Engineer: The target is a predicted lactate-responsive regulator of the LysR family, from an unclassified Psychrobacter.

Target sequence: MIEEGFDLAIRTAELEDSSLIARRLIDSQWVICATPDYLERHGTPQTPEQLRSHECLVYKFDHTANGIWPLYIDGTEQLLPVQGRFHSNHLNAIKQATLSDLGIAFLPQALVYEEMQQNTLIQILQRFTRKKMGMYAVYPKARQPDQKLKLLVAHLRESLHQKQAYYC

Starting minibinder: EKATIEIYDYNGNEIARIEYDDGKLTYKINRKPSPSSSFSKYHPSPPGGSFFDALSDEQLKEFAKGIMEVVKKVFSQ

Structure prediction before any mutation:
Amino acid sequence: MIEEGFDLAIRTAELEDSSLIARRLIDSQWVICATPDYLERHGTPQTPEQLRSHECLVYKFDHTANGIWPLYIDGTEQLLPVQGRFHSNHLNAIKQATLSDLGIAFLPQALVYEEMQQNTLIQILQRFTRKKMGMYAVYPKARQPDQKLKLLVAHLRESLHQKQAYYC
Amino acid sequence: EKATIEIYDYNGNEIARIEYDDGKLTYKINRKPSPSSSFSKYHPSPPGGSFFDALSDEQLKEFAKGIMEVVKKVFSQ
């Protein structure tokens, strides 16, 4: 009973449809980062509240959630408004602005993994950004007996786990 | 033997599709601007949306190619 003609969907959001099965493939995370030169010039924020005195580079991914960073403060997730003059809906533009010393960014670890390994970007506030986001394989419940689908999901999970440090 | 794998962004838009049809593998990247009409206001996301929203077009192509290699392995053996 595949309405859209797919055998498997790959998504990063949980589904509310009880006719679908979701299998977690891998975790990913985002990191708050800036260049060493920016931090030397402007100071390194030690708490989420100190972000208010910094230029935050804002990724605009939809109409309703711009400039809000979900951070763990005192053991609970809080939605912190951040502000700055640079906004973009292209994460690579945010990354390049960060590398040009324009401010502090909240970026996927996979996008900046190399820069963090090379210390051209420094991760900050790491204890406040603890939310892992799952990537899921999604398929109809009726397909659970399908051995080839199960093998596909298992091999996808294995392939992604070879790069676990890159993502999370 | 046939298989279809669809990759979705946070808002439920298909951004890539991989098709296997009797040994032939193809893929399509179809990334579009975020639609305004299908927001999930009841499930707030972290900034940057989903993992796939974060990928450049080149990174999404490389991810899709990785999926194709797995599909090839599973369906040709």

Analyst: The structures and binding effects are all computed rather than measured, so they may be mistaken.

Engineer: How does S37P, in a binder loop, compare with the starting design?

Analyst: It ranks about the same. Serine has no lasting contact, and proline only grazes target T64, while binder P47 loses target W69. Proline restricts the backbone, but that brings no evident benefit here, so the starting design remains the baseline.

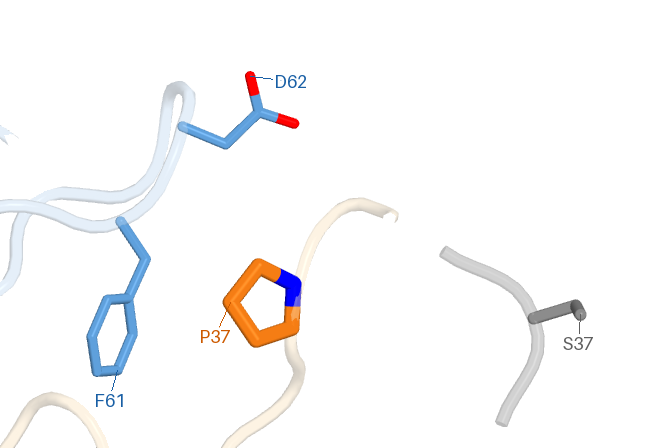
S37P near target F61 and D62, with the old side chain gray, the new one orange and target residues blue. These views use one predicted model apiece and draw its polar contacts as dashes; the text counts only contacts that most of the models share.

Engineer: What about its neighbor, S36T?

Analyst: The ranking holds level, and serine stays. It brushes target H63, whereas threonine, with an extra methyl group, holds no contact. The position seems peripheral.

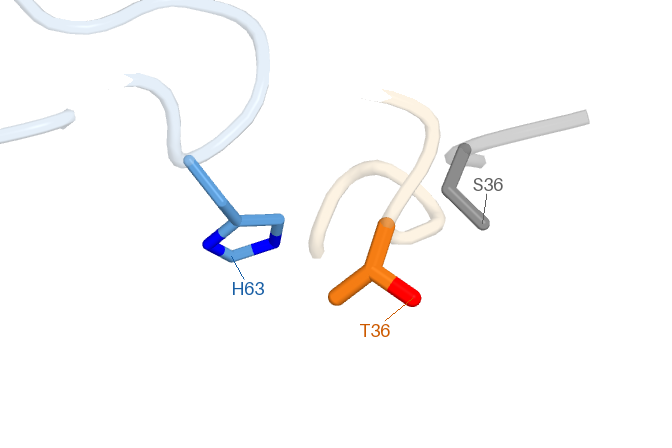
S36T beside target H63.

Engineer: What does V74Y+F75L do in the binder's helix?

Analyst: That candidate ranks lower and is dropped. Valine fits against target L151, L152 and H155; tyrosine hydrogen-bonds to H155 but leaves both leucines. At 75, leucine meets target F6 instead of K148, and binder I5 also loses target L152. Weaker coverage of the leucine patch may be the cost, though neither replacement can be blamed alone.

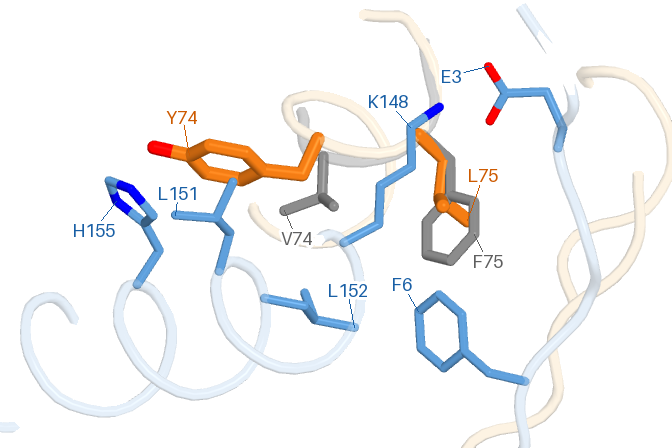
V74Y+F75L with target F6, K148, L151, L152 and H155.

Engineer: And V71Y, in the same helix?

Analyst: It ranks lower, so valine stays. Tyrosine turns a glancing contact with target L152 into a fuller one. Binder F75 also gains L152 and A54 gains target L111, but I5 loses L152 and P46 loses target P70. The large ring may disturb how the binder's strand and helix share that leucine.

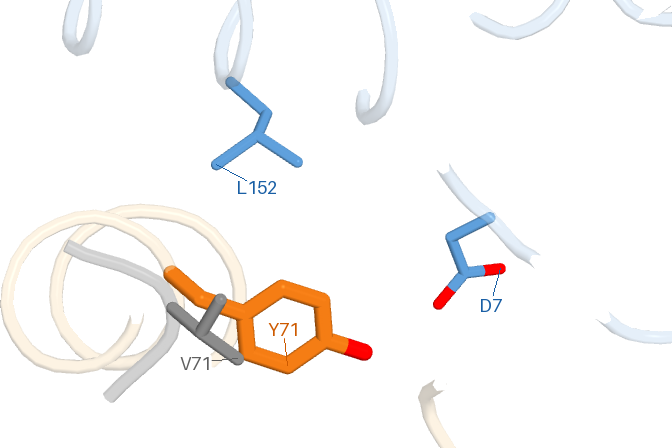
V71Y with target D7 and L152.

Engineer: How does Q59W+K73W fare?

Analyst: The pair ties with the baseline and is not kept. Glutamine skims target L111, while W59 finds no stable partner. Lysine skims target H155, while W73 lies against both H155 and L151. The pose shifts, and binder P46 and P47 give up contacts with target P70, M133 and W69, perhaps offsetting the new aromatic packing.

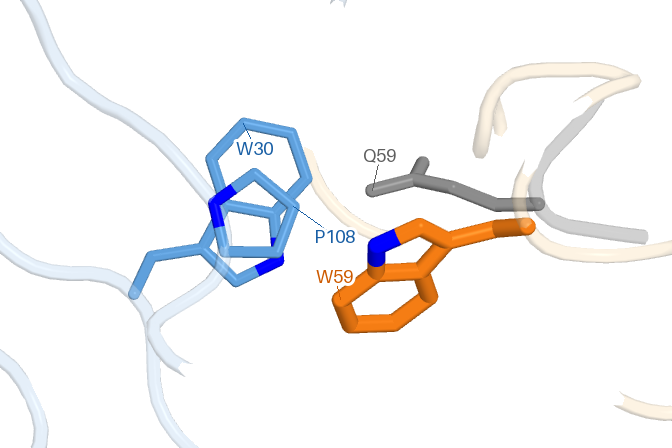
Q59W with target W30 and P108.

Engineer: What happens with G48D, in the long loop?

Analyst: There is no real change in rank. Glycine sits lightly by target W30, Y59 and F61, whereas aspartate forms a salt bridge with target K131. Binder P46 loses target M133, and P47 loses W69. An exposed charge pair competes with water and may be worth little. Glycine stays.

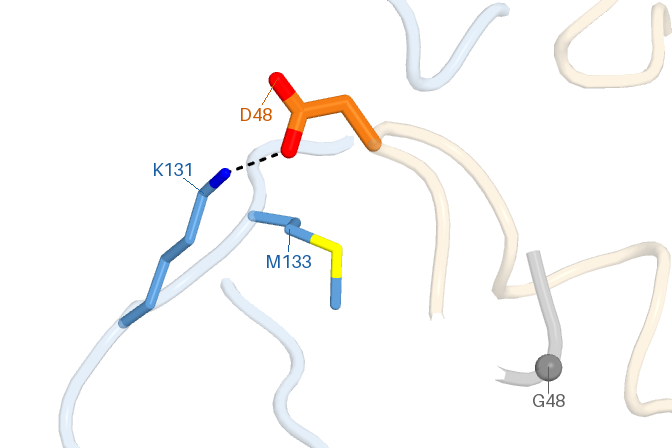
G48D with target K131 and M133.

Engineer: What about V74E?

Analyst: It ranks far lower and is discarded. Valine nestles among target L151, L152 and H155, but with glutamate no reliable bound arrangement emerges, so there are no new contacts to interpret. Burying a carboxylate against leucines is costly, which plausibly explains the drop.

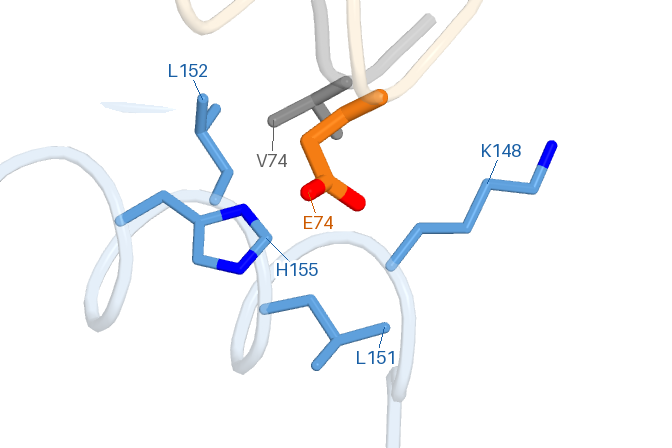
V74E with target K148, L151, L152 and H155.

Engineer: How does A3L, on the binder's first strand, do?

Analyst: This one ranks higher and becomes the baseline. Alanine hardly reaches target D7, while leucine rests against D7 and L152. Binder I5 gives up L152, and P47 gains target W30. The longer hydrophobic side chain probably fills space where the binder's strand meets the target's helix.

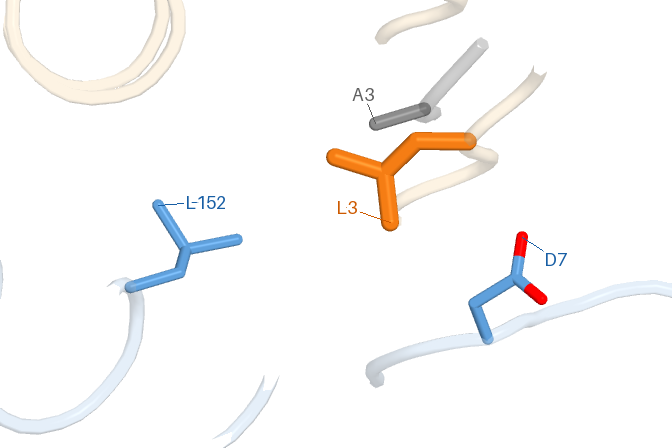
A3L with target D7 and L152.

Engineer: With L3 in place, what does P46K do?

Analyst: The rank is essentially unchanged, and proline is retained. Its ring sits against target P70, a contact lysine does not replace. Binder I7 gains target I10, while L3 loses L152. This baseline apparently does not depend on the contact between the prolines.

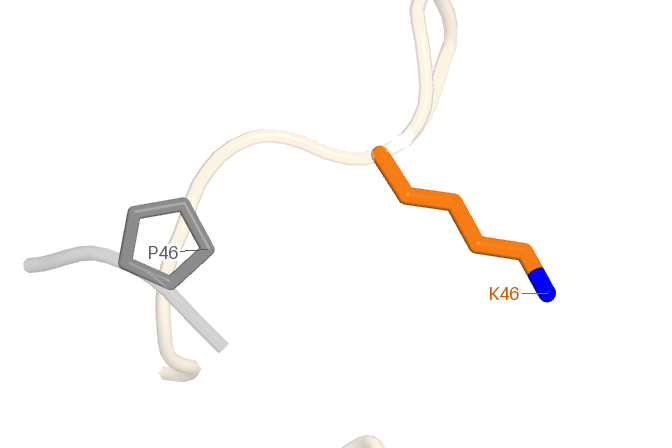
P46K, with no target residue close enough to be drawn.

Engineer: And F75Y, near the end of the helix?

Analyst: It comes out even, so phenylalanine stays. Tyrosine preserves the ring's contact with target K148 and adds L152. Binder V70 also gains L152 and A54 gains target L111, while L3 loses L152. The hydroxyl seems tolerated, with contacts redistributed for no net benefit.

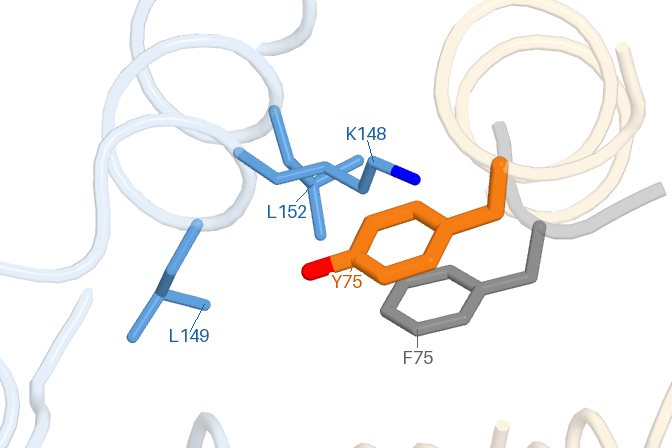
F75Y with target K148, L149 and L152.

Engineer: How does G48E compare?

Analyst: It ranks alongside the baseline and is not adopted. Glycine here grazes target W30 and F106; glutamate leans on target M133, without the salt bridge aspartate makes. Neither acidic side chain offers an advantage.

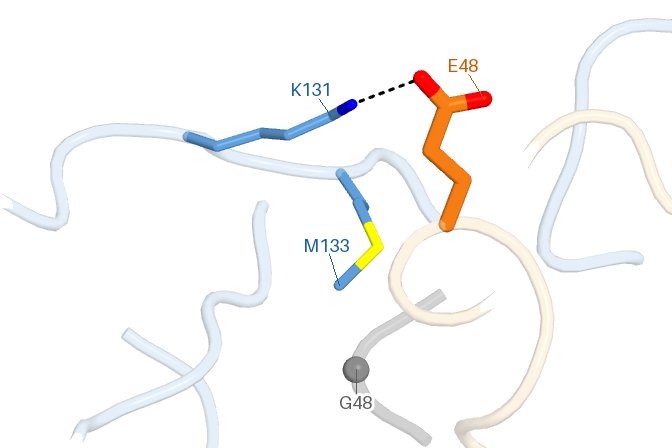
G48E with target K131 and M133.

Engineer: What about E19R+H43K, in the second strand and the long loop?

Analyst: Together they rank higher, and both enter the baseline. Neither position holds a persistent target contact before or after. Elsewhere, binder F39 gains target F6, A9 and R11, while Y8 loses R11. The added positive charge could suit nearby acidic target residues, or the loop could settle differently. These are only inferences, and the credit cannot be split between the replacements.

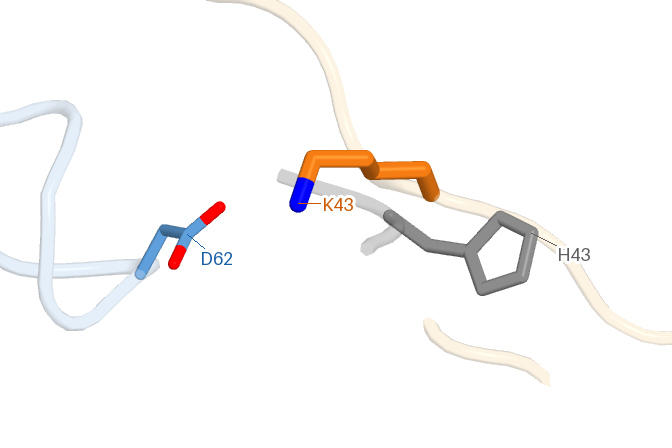
H43K near target D62.

Engineer: From there, how does I5V+R31E fare?

Analyst: It ranks far lower and is rejected. Valine keeps isoleucine's contacts with target L8 and I10, and loop position 31 stays clear of the target with either charge. Binder A54 gains target P108 and V74 gains K148, but P44 loses target F61, and P46 loses I68 and P70. A smaller interface side chain, the charge reversal or both could matter; the direct contacts do not explain so large a fall.

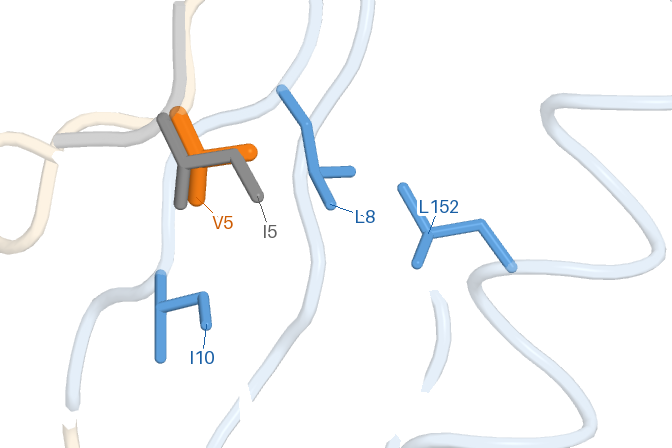
I5V with target L8, I10 and L152.

Engineer: What does G48E do on this baseline?

Analyst: Here it ranks lower, so glycine remains. Glutamate again meets target M133, replacing glycine's faint contacts with Y59 and F61. Binder I7 gains target I10 and A54 gains P108, but P44 and P46 lose target F61, I68 and P70. Since the same replacement is neutral on the earlier baseline, its cost probably depends on how the surrounding loop sits.

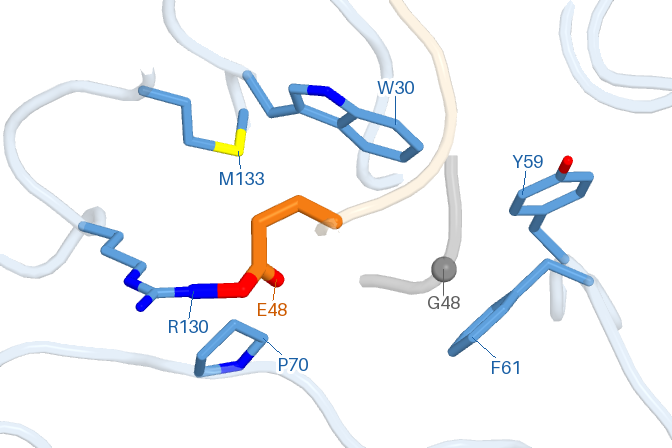
G48E with target W30, Y59, F61, P70 and M133.

Engineer: And P35A, earlier in that loop?

Analyst: The ranking hardly moves, and proline is kept. Neither residue engages the target, although binder F39 loses target A9 and R11. That cautions against treating those F39 contacts as the whole reason for the gain with E19R+H43K.

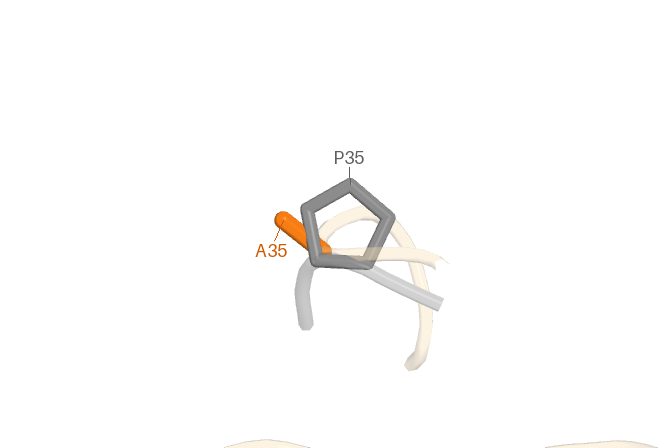
P35A, with no target residue close enough to be drawn.

Engineer: How does S45L turn out?

Analyst: It ranks lower and is set aside. Serine brushes target F61, whereas leucine goes to target A13. The flanking binder prolines, P44 and P46, lose target F61, I68 and P70. The bulkier side chain may draw the loop away from that patch.

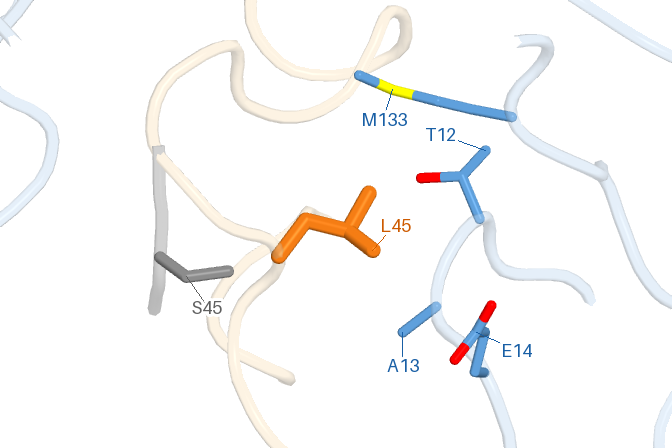
S45L with target T12, A13, E14 and M133.

Engineer: What about T4L, on the first strand?

Analyst: The candidate ranks lower, so threonine stays. Both residues lie against target F6 and keep the backbone hydrogen bonds to D7 and L8. Binder F39 loses target F6, A9 and R11, while P47 gains F61 and A54 gains P108. The local contacts do not explain the result, though threonine's branching close to the backbone generally suits strands well.

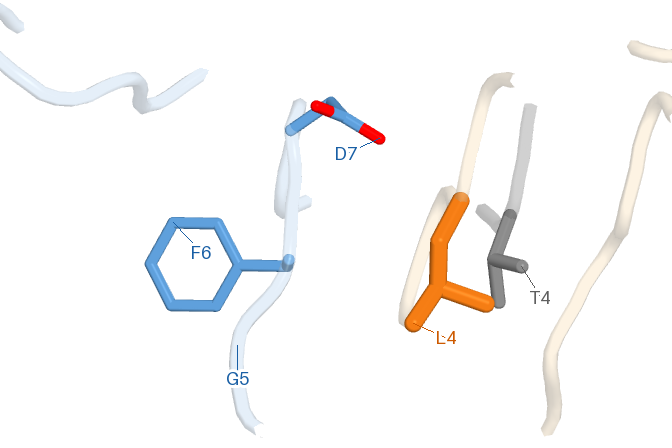
T4L with target G5, F6 and D7.

Engineer: And E6D+S45K?

Analyst: This pair ranks lower and is not carried forward. Aspartate retains glutamate's contact with target F6 and its backbone bonds to L8 and I10. Lysine loses serine's light contact with target F61. Binder Y42 gains target L15, but F39 loses A9, P44 loses F61 and P46 loses I68. Aspartate's weak preference for strands or a disturbed loop could be responsible; the two effects are not separated.

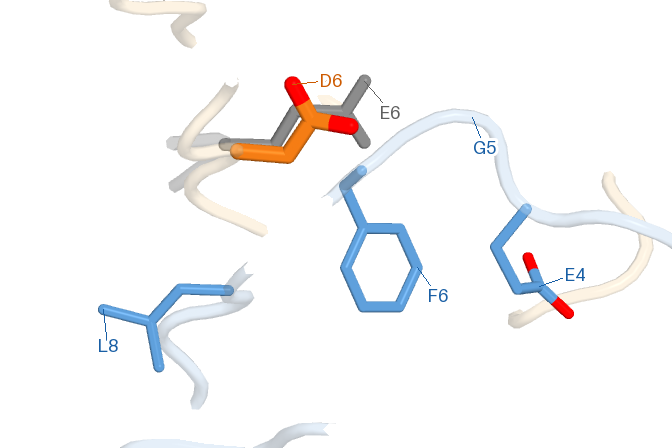
E6D with target E4, G5, F6 and L8.

Engineer: Which design comes out best overall?

Analyst: The one carrying A3L+E19R+H43K, which ranks far higher than the start and has a confidently predicted interface.

Final minibinder: EKLTIEIYDYNGNEIARIRYDDGKLTYKINRKPSPSSSFSKYKPSPPGGSFFDALSDEQLKEFAKGIMEVVKKVFSQ

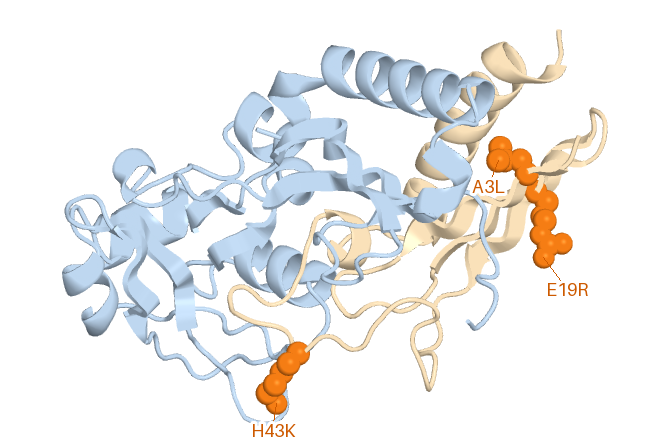
The whole final complex, with the target pale blue, the binder pale orange and side chains that differ from the start as orange spheres.

Engineer: What does this target want from a binder?

Analyst: The predictions favor a strand pairing supported by hydrophobic packing. Binder T4, E6 and Y8 make backbone hydrogen bonds along target D7, L8 and I10, while I5 covers L8 and I10. Leucine is preferred to alanine at binder position 3, and threonine to leucine at 4.

On the binder's helix, compact nonpolar V71 and V74 suit the patch formed by target L151, L152 and H155, and either phenylalanine or tyrosine serves at 75, against target K148. Binder F51, F52, F63 and I67 cover the surface around target I10, M135, L156 and L160, although no candidate probes them.

In the long loop, binder F39 lies by target F6, A9 and R11, and P44, P46 and P47 meet target F61, I68, P70, W30 and F106. Small S45 and G48 appear to suit this arrangement, and R19 with K43 is favored as a pair.

Above all, the predictions argue against glutamate at binder position 74 and against I5V+R31E. They also disfavor tyrosine at 71, leucine at 45 and, in the final design, glutamate at 48. An extra salt bridge or aromatic contact is not enough in itself to raise the predicted binding strength.